# Substitutions in a minibinder against CtsR

The target was the transcriptional regulator CtsR from Bacillota.

Target sequence: MARISDAIEAFLKELIKESKNQTVEIQRNELAKYFECAPSQINYVLMTRFDYSRGYYIESQRGGGGYIKIRQLIFSENENLYYFLIKEIGNSITKSDANRRIESLRERGIISLRESKLMRAAVDDAAIISPLNIKDEIRANILKNMVATLLG

Starting binder sequence: MNAEEQRKLYRLVEKIPKYSIRILKFMSKAFLGFANQFLEGEPGNKRLKSTARKLERYIREAEAAQ

A model of the two together, with the target as the first chain:
Amino acid sequence: MARISDAIEAFLKELIKESKNQTVEIQRNELAKYFECAPSQINYVLMTRFDYSRGYYIESQRGGGGYIKIRQLIFSENENLYYFLIKEIGNSITKSDANRRIESLRERGIISLRESKLMRAAVDDAAIISPLNIKDEIRANILKNMVATLLG
Amino acid sequence: MNAEEQRKLYRLVEKIPKYSIRILKFMSKAFLGFANQFLEGEPGNKRLKSTARKLERYIREAEAAQ
Repeated sequence: MARISDAIEAFLKELIKESKNQTVEIQRNELAKYFECAPSQINYVLMTRFDYSRGYYIESQRGGGGYIKIRQLIFSENENLYYFLIKEIGNSITKSDANRRIESLRERGIISLRESKLMRAAVDDAAIISPLNIKDEIRANILKNMVATLLG
Repeated sequence: MNAEEQRKLYRLVEKIPKYSIRILKFMSKAFLGFANQFLEGEPGNKRLKSTARKLERYIREAEAAQ
């Protein structure tokens, strides 16, 4: 089960390595066909093996092509990091996921320890008071504003 | 190590010659790494050794054709 995911990961990494721009576009259904696996397993590999914390950016294309675009991040391109983080945060984020994103930024040296402590405090449940059940949406907006300020 | 995973490996490797030279190359590289991991756990497995040699040949042929 997990071992075929390793093969999928290796295949994609070889494609990226041999690419001109450290980028690969591939149809999700063709990838699933090559490895005789469900599209959900492909999505799992993309989400767990090719996220920002591992140095990759994923952009899904909708419409006619149906391609997934995987780019190996070049550390000097803050604009790609900004778009990646905004997309990953989305319109709603849990406290747990927000803290994971903040810690990833600190571990990679993108933000300082002091910045990470302030950001964690700002997205904590104690800081978000709402009479409606929209805390996760408020949290996403707060985190995106902080990211836009620091990286934008 | 997992017999089901080994059977899947063998089945997928049988399909590699049908793919384009580019897909053949990268599939072969991915599965060679996979086969070598299995060989670390089963170093006397003759079918895995034969499969790894086959994958190495596919890679060489693909590189020569490019």

All structures and binding outcomes here were predicted, and none was measured.

## 1. G41→D

G41, in the binder's second helix, had no steady contact with the target. Aspartate was predicted to be beneficial, and this mutant became the template for further substitutions. D41 only grazed target R3, although later models showed a salt bridge. Replacing a flexible glycine may have steadied the helix.

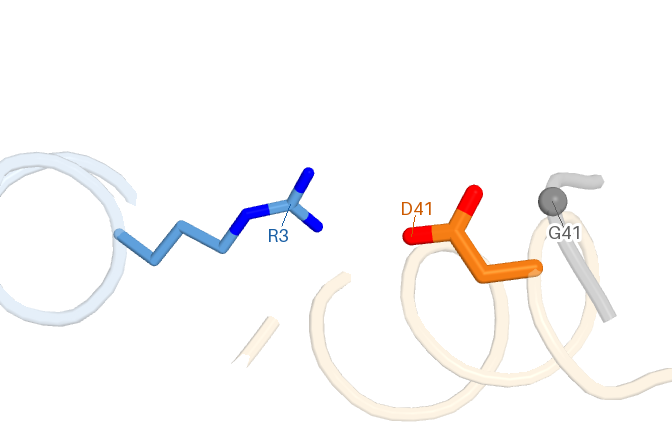
G41→D beside target R3, with the old residue in gray, the new one in orange and the target in blue. Dashes in these pictures mark polar contacts in a single prediction; some don't hold up in repeat predictions, and the text doesn't count them.

## 2. F31→L

Binder F31, also in helix 2, rested against target A7 and F35. Predicted affinity increased with leucine, which was carried forward. L31 made only light contact with F35, so added contacts did not explain the gain. A smaller side chain may have let the helix settle more comfortably.

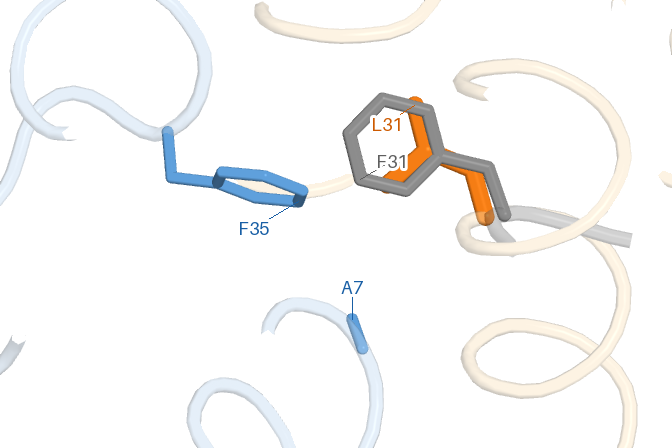
F31→L with target A7 and F35.

## 3. K15→N

K15, in binder helix 1, formed a salt bridge with target loop residue E36. Predicted binding was essentially unchanged, and the template kept lysine. N15 hydrogen-bonded to E36, suggesting that a neutral polar partner could stand in for the positive charge.

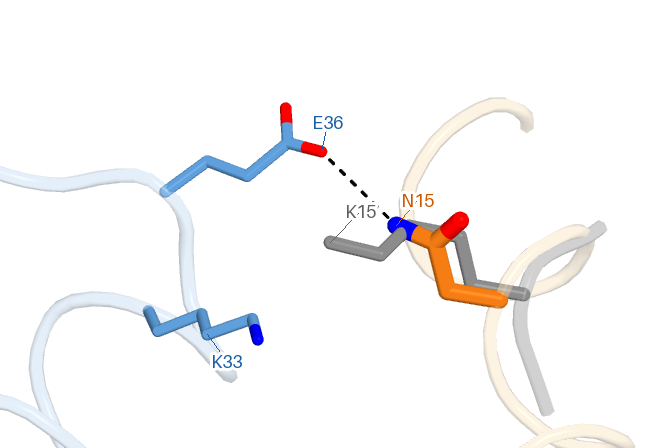
K15→N with target K33 and E36.

## 4. A30→I

Binder A30 lay against A7 and F11 on a target helix. The modelled interaction got much weaker, so alanine stayed. I30 touched A7 and A10 but not F11. Binder K29 lost target E14 and binder F34 lost target I4, despite some new packing elsewhere. The bulky, branched side chain probably wedged the helices apart.

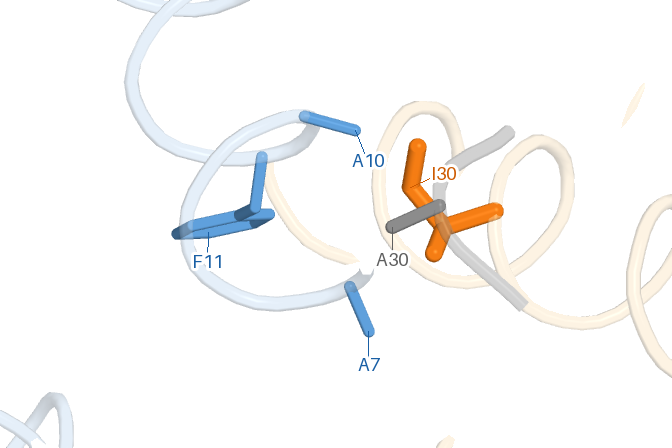
A30→I with target A7, A10 and F11.

## 5. F34→Q

In helix 2, binder F34 covered target R3 and I4. Glutamine was predicted to be neutral and was not adopted. Q34 lay against target R3 and A7 and hydrogen-bonded to the R3 backbone, which may have compensated for losing the ring.

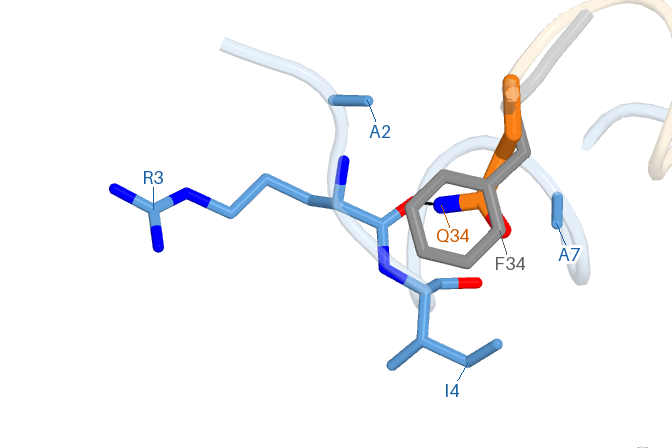
F34→Q with target A2, R3, I4 and A7.

## 6. F38→A

Binder F38 made only glancing contact with target R3. Predicted affinity stayed about level, and the template was retained. A38 brushed R3 in the same way, so the ring apparently contributed little to the interface.

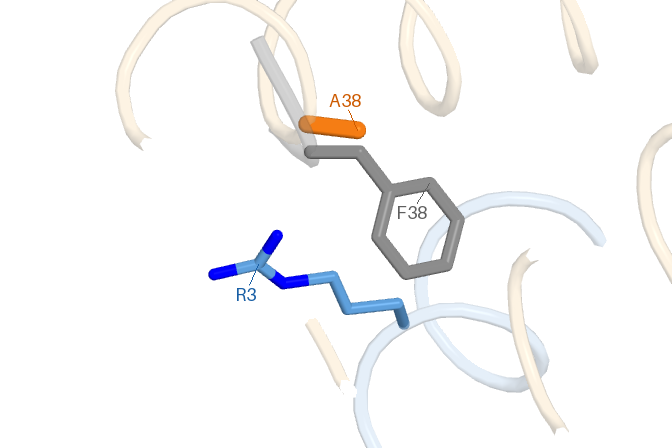
F38→A beside target R3.

## 7. I23→F

I23, early in binder helix 2, leaned on target Y34. The mutant was expected to be a much weaker binder and was dropped. F23 reached target F11 as well as Y34, so the contacts alone did not explain the decline. A rigid ring may have fitted poorly between these aromatic residues.

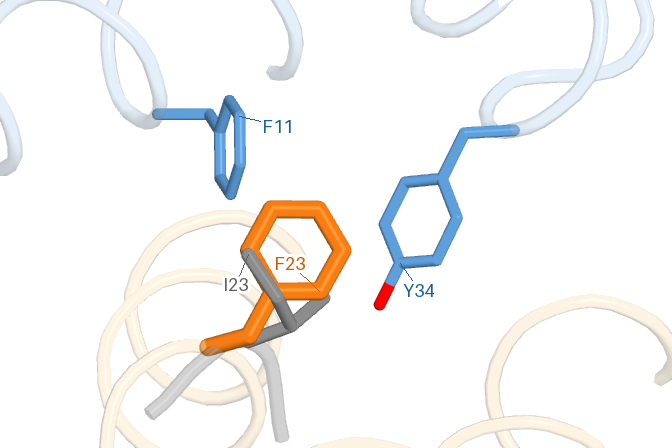
I23→F with target F11 and Y34.

## 8. A30→M

Methionine replaced the binder alanine whose methyl group met target A7 and F11. Predicted binding was sharply reduced, and A30 remained. The mutant could not be placed reliably on the target. As with isoleucine, the likely problem was too little room between the helices, even for a flexible hydrophobic chain.

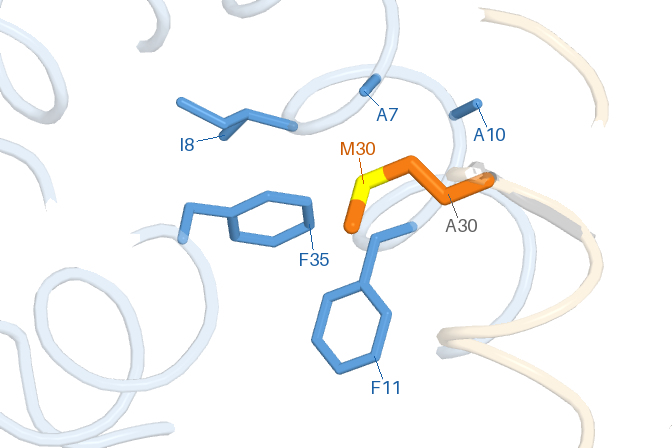
A30→M laid onto the template's pose, with target A7, I8, A10, F11 and F35.

## 9. M27→V

Binder M27 nestled among target F11, Y34 and F35. Valine was predicted to be strongly deleterious and was not kept. No dependable bound structure emerged. A short, β-branched side chain probably could not reach into this aromatic cluster as methionine did, and valine is also less favorable in a helix.

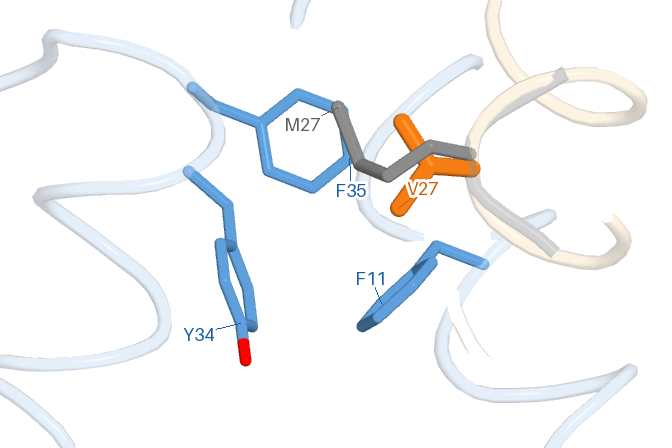
M27→V laid onto the template's pose, with target F11, Y34 and F35.

## 10. F26→Y

Binder F26 stretched along a target helix, touching F11, E14, L15 and E18. The modelled interaction was about as strong with tyrosine, leaving the template as it was. Y26 met the same residues, and its hydroxyl seemed to add nothing useful.

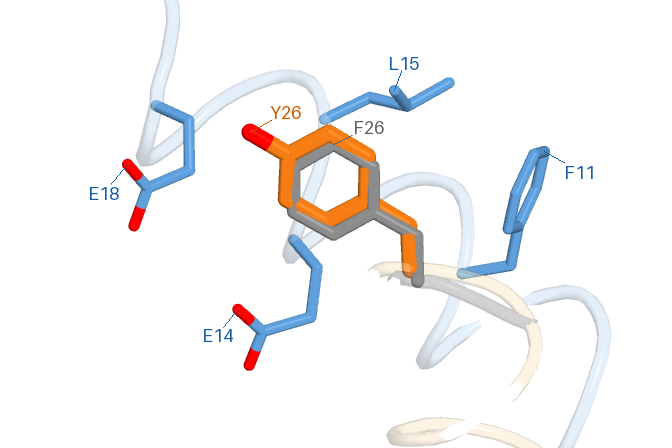
F26→Y with target F11, E14, L15 and E18.

## 11. D41→Y

In the template, binder D41 formed a salt bridge with target R3. The substitution was predicted to be neutral, and aspartate stayed. Y41 gave up the bridge and merely skimmed target M1. This suggested that the earlier gain owed more to replacing glycine than to pairing charges.

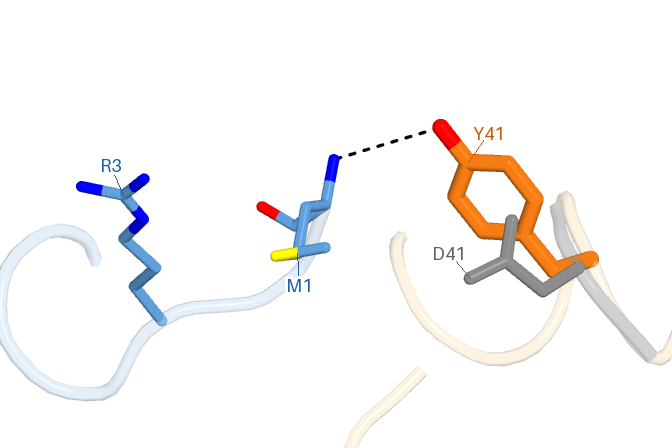
D41→Y with target M1 and R3.

## 12. K15→E

This substitution reversed the charge of binder K15, a salt-bridge partner of target E36. Predicted affinity decreased, so lysine was retained. E15 had little contact with E36. Since neutral asparagine had been tolerated, repulsion between the carboxylates was a likelier cause than the missing bridge alone.

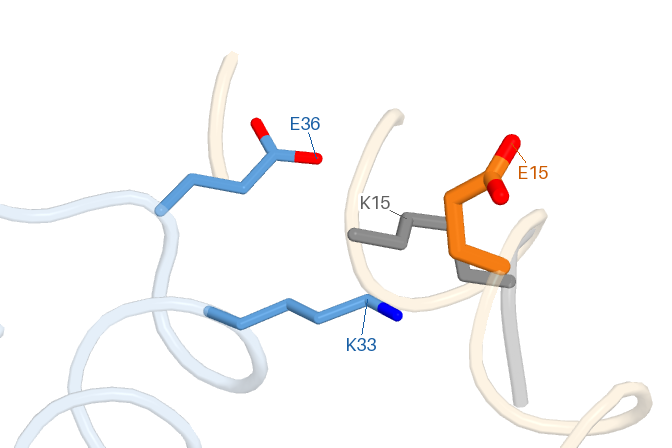
K15→E with target K33 and E36.

## 13. E5→Y

E5, near the binder's N-terminus, lightly touched target R3. Tyrosine reduced predicted binding and was set aside. Y5 found no steady partner, while binder I23 gained contact with target F11. These changes offered no clear explanation, though glutamate may have helped through attraction to R3 or by stabilizing the start of helix 1.

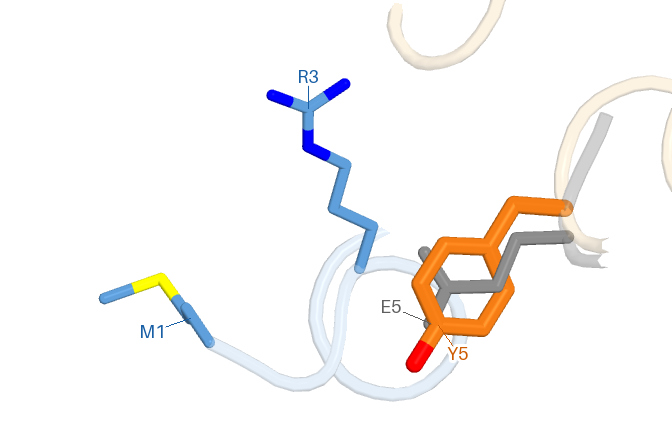
E5→Y with target M1 and R3.

## 14. F26→A

Alanine removed the ring that binder F26 laid across target F11, E14, L15 and E18. The modelled interaction got stronger, and this mutant became the template. A26 kept all those neighbors except E18. Binder R22 now reached target L15, and binder I23 met both F11 and L15. The smaller residue probably let this end of helix 2 sit closer to the target.

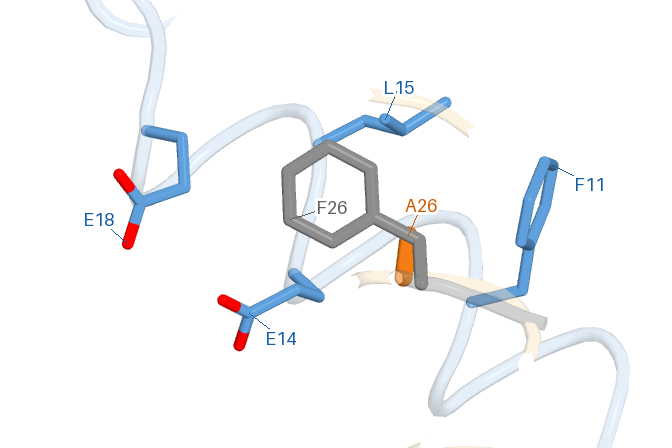
F26→A with target F11, E14, L15 and E18.

## 15. A26→K

The binder's new A26 sat against target F11, E14 and L15. With lysine, predicted affinity decreased steeply, and alanine was kept. K26 preserved those contacts and formed a salt bridge with target E18, but binder R22 and I23 both lost L15. The long chain may have undone the close fit while bringing a charge against a partly hydrophobic surface.

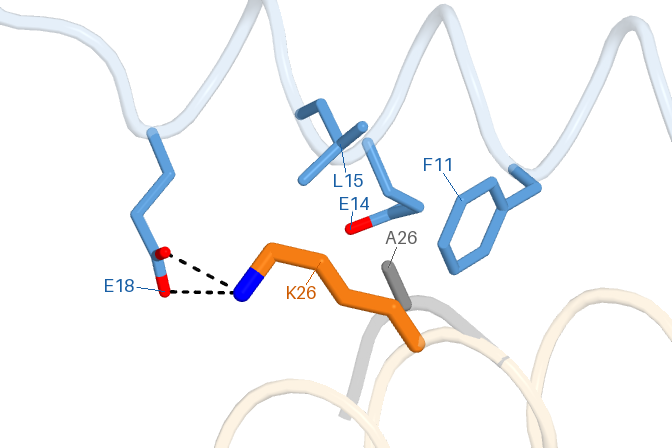
A26→K with target F11, E14, L15 and E18.

## 16. D41→P

Proline replaced binder D41, the helix 2 residue paired with target R3. This mutant was expected to bind far more weakly and was discarded. Its position on the target was uncertain. Because tyrosine had lost the salt bridge without penalty, the likely cause was distortion of the helix by proline, which lacks a backbone amide hydrogen.

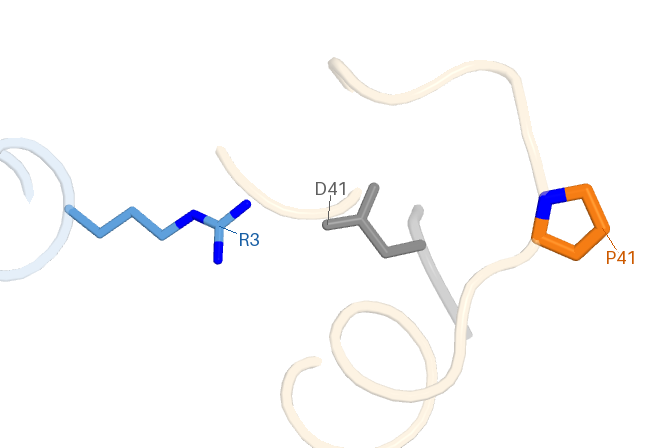
D41→P laid onto the template's pose, beside target R3.

## 17. A30→Q

In the current template, binder A30 contacted target A7, A10 and F11. Glutamine was predicted to be highly deleterious, so the template stood. The model gave no trustworthy arrangement of the complex. Branched, flexible and polar replacements had all fared badly here, pointing to size as the shared problem.

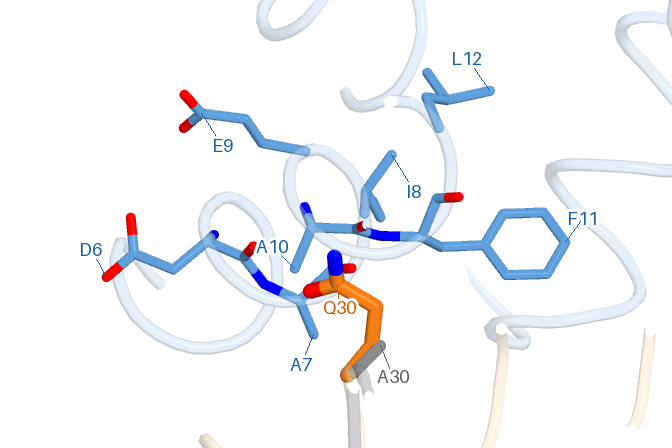
A30→Q laid onto the template's pose, with target residues D6 through L12.

## 18. L12→Y

L12, in binder helix 1, pressed against target F35 and E36. Predicted binding was greatly reduced, and leucine stayed. Y12 kept both contacts and hydrogen-bonded to the F35 backbone, while binder P17 and R22 reached target Y34 and E18, respectively. However, binder K8 lost its packing against E36 and its hydrogen bonds to the F35 and E36 backbone. The larger ring probably displaced that lysine.

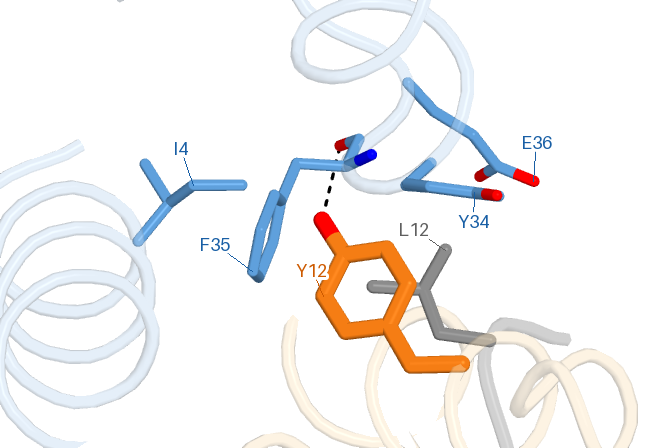
L12→Y with target I4, Y34, F35 and E36.

## The final design and what the predictions favor

The best design was G41→D + F31→L + F26→A, which was expected to be a much stronger binder than the start and had a confidently modelled interface.

Final binder sequence: MNAEEQRKLYRLVEKIPKYSIRILKAMSKALLGFANQFLEDEPGNKRLKSTARKLERYIREAEAAQ

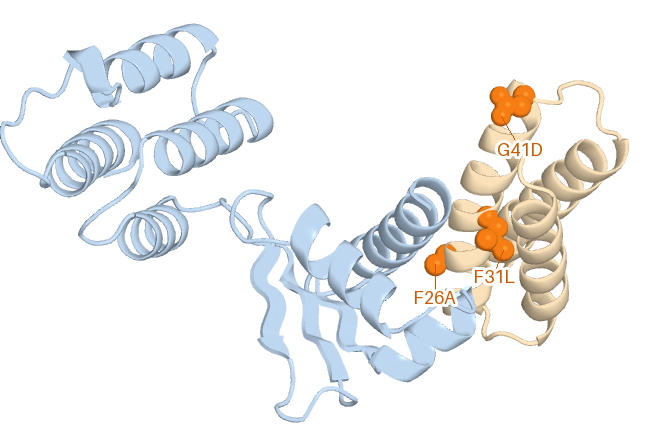
The final complex, with the target in pale blue, the binder in pale orange and the side chains that differ from the start as orange spheres.

The predictions favored a close-fitting helix 2 with aliphatic side chains facing target F11, Y34 and F35. Binder M27 reached across that cluster, flanked by I23 and L31, both preferred to phenylalanine. Alanine was best at binder positions 26 and 30, opposite the target helix bearing A7 and F11.

On helix 1, the models favored binder L12 against target F35 and E36, with binder K8 hydrogen-bonding to their backbone and R11 and K15 pairing with E36. Asparagine also served at position 15. Near target R3 the binder had more freedom, tolerating glutamine at 34, alanine at 38 and either aspartate or tyrosine at 41.

The predictions argued against bulk at binder position 30, valine at 27, lysine at 26, phenylalanine at 23, tyrosine at 5 or 12, a negative charge at 15, and glycine or proline at 41. An added salt bridge or hydrogen bond did not appear to make up for disturbing the fit of neighboring residues.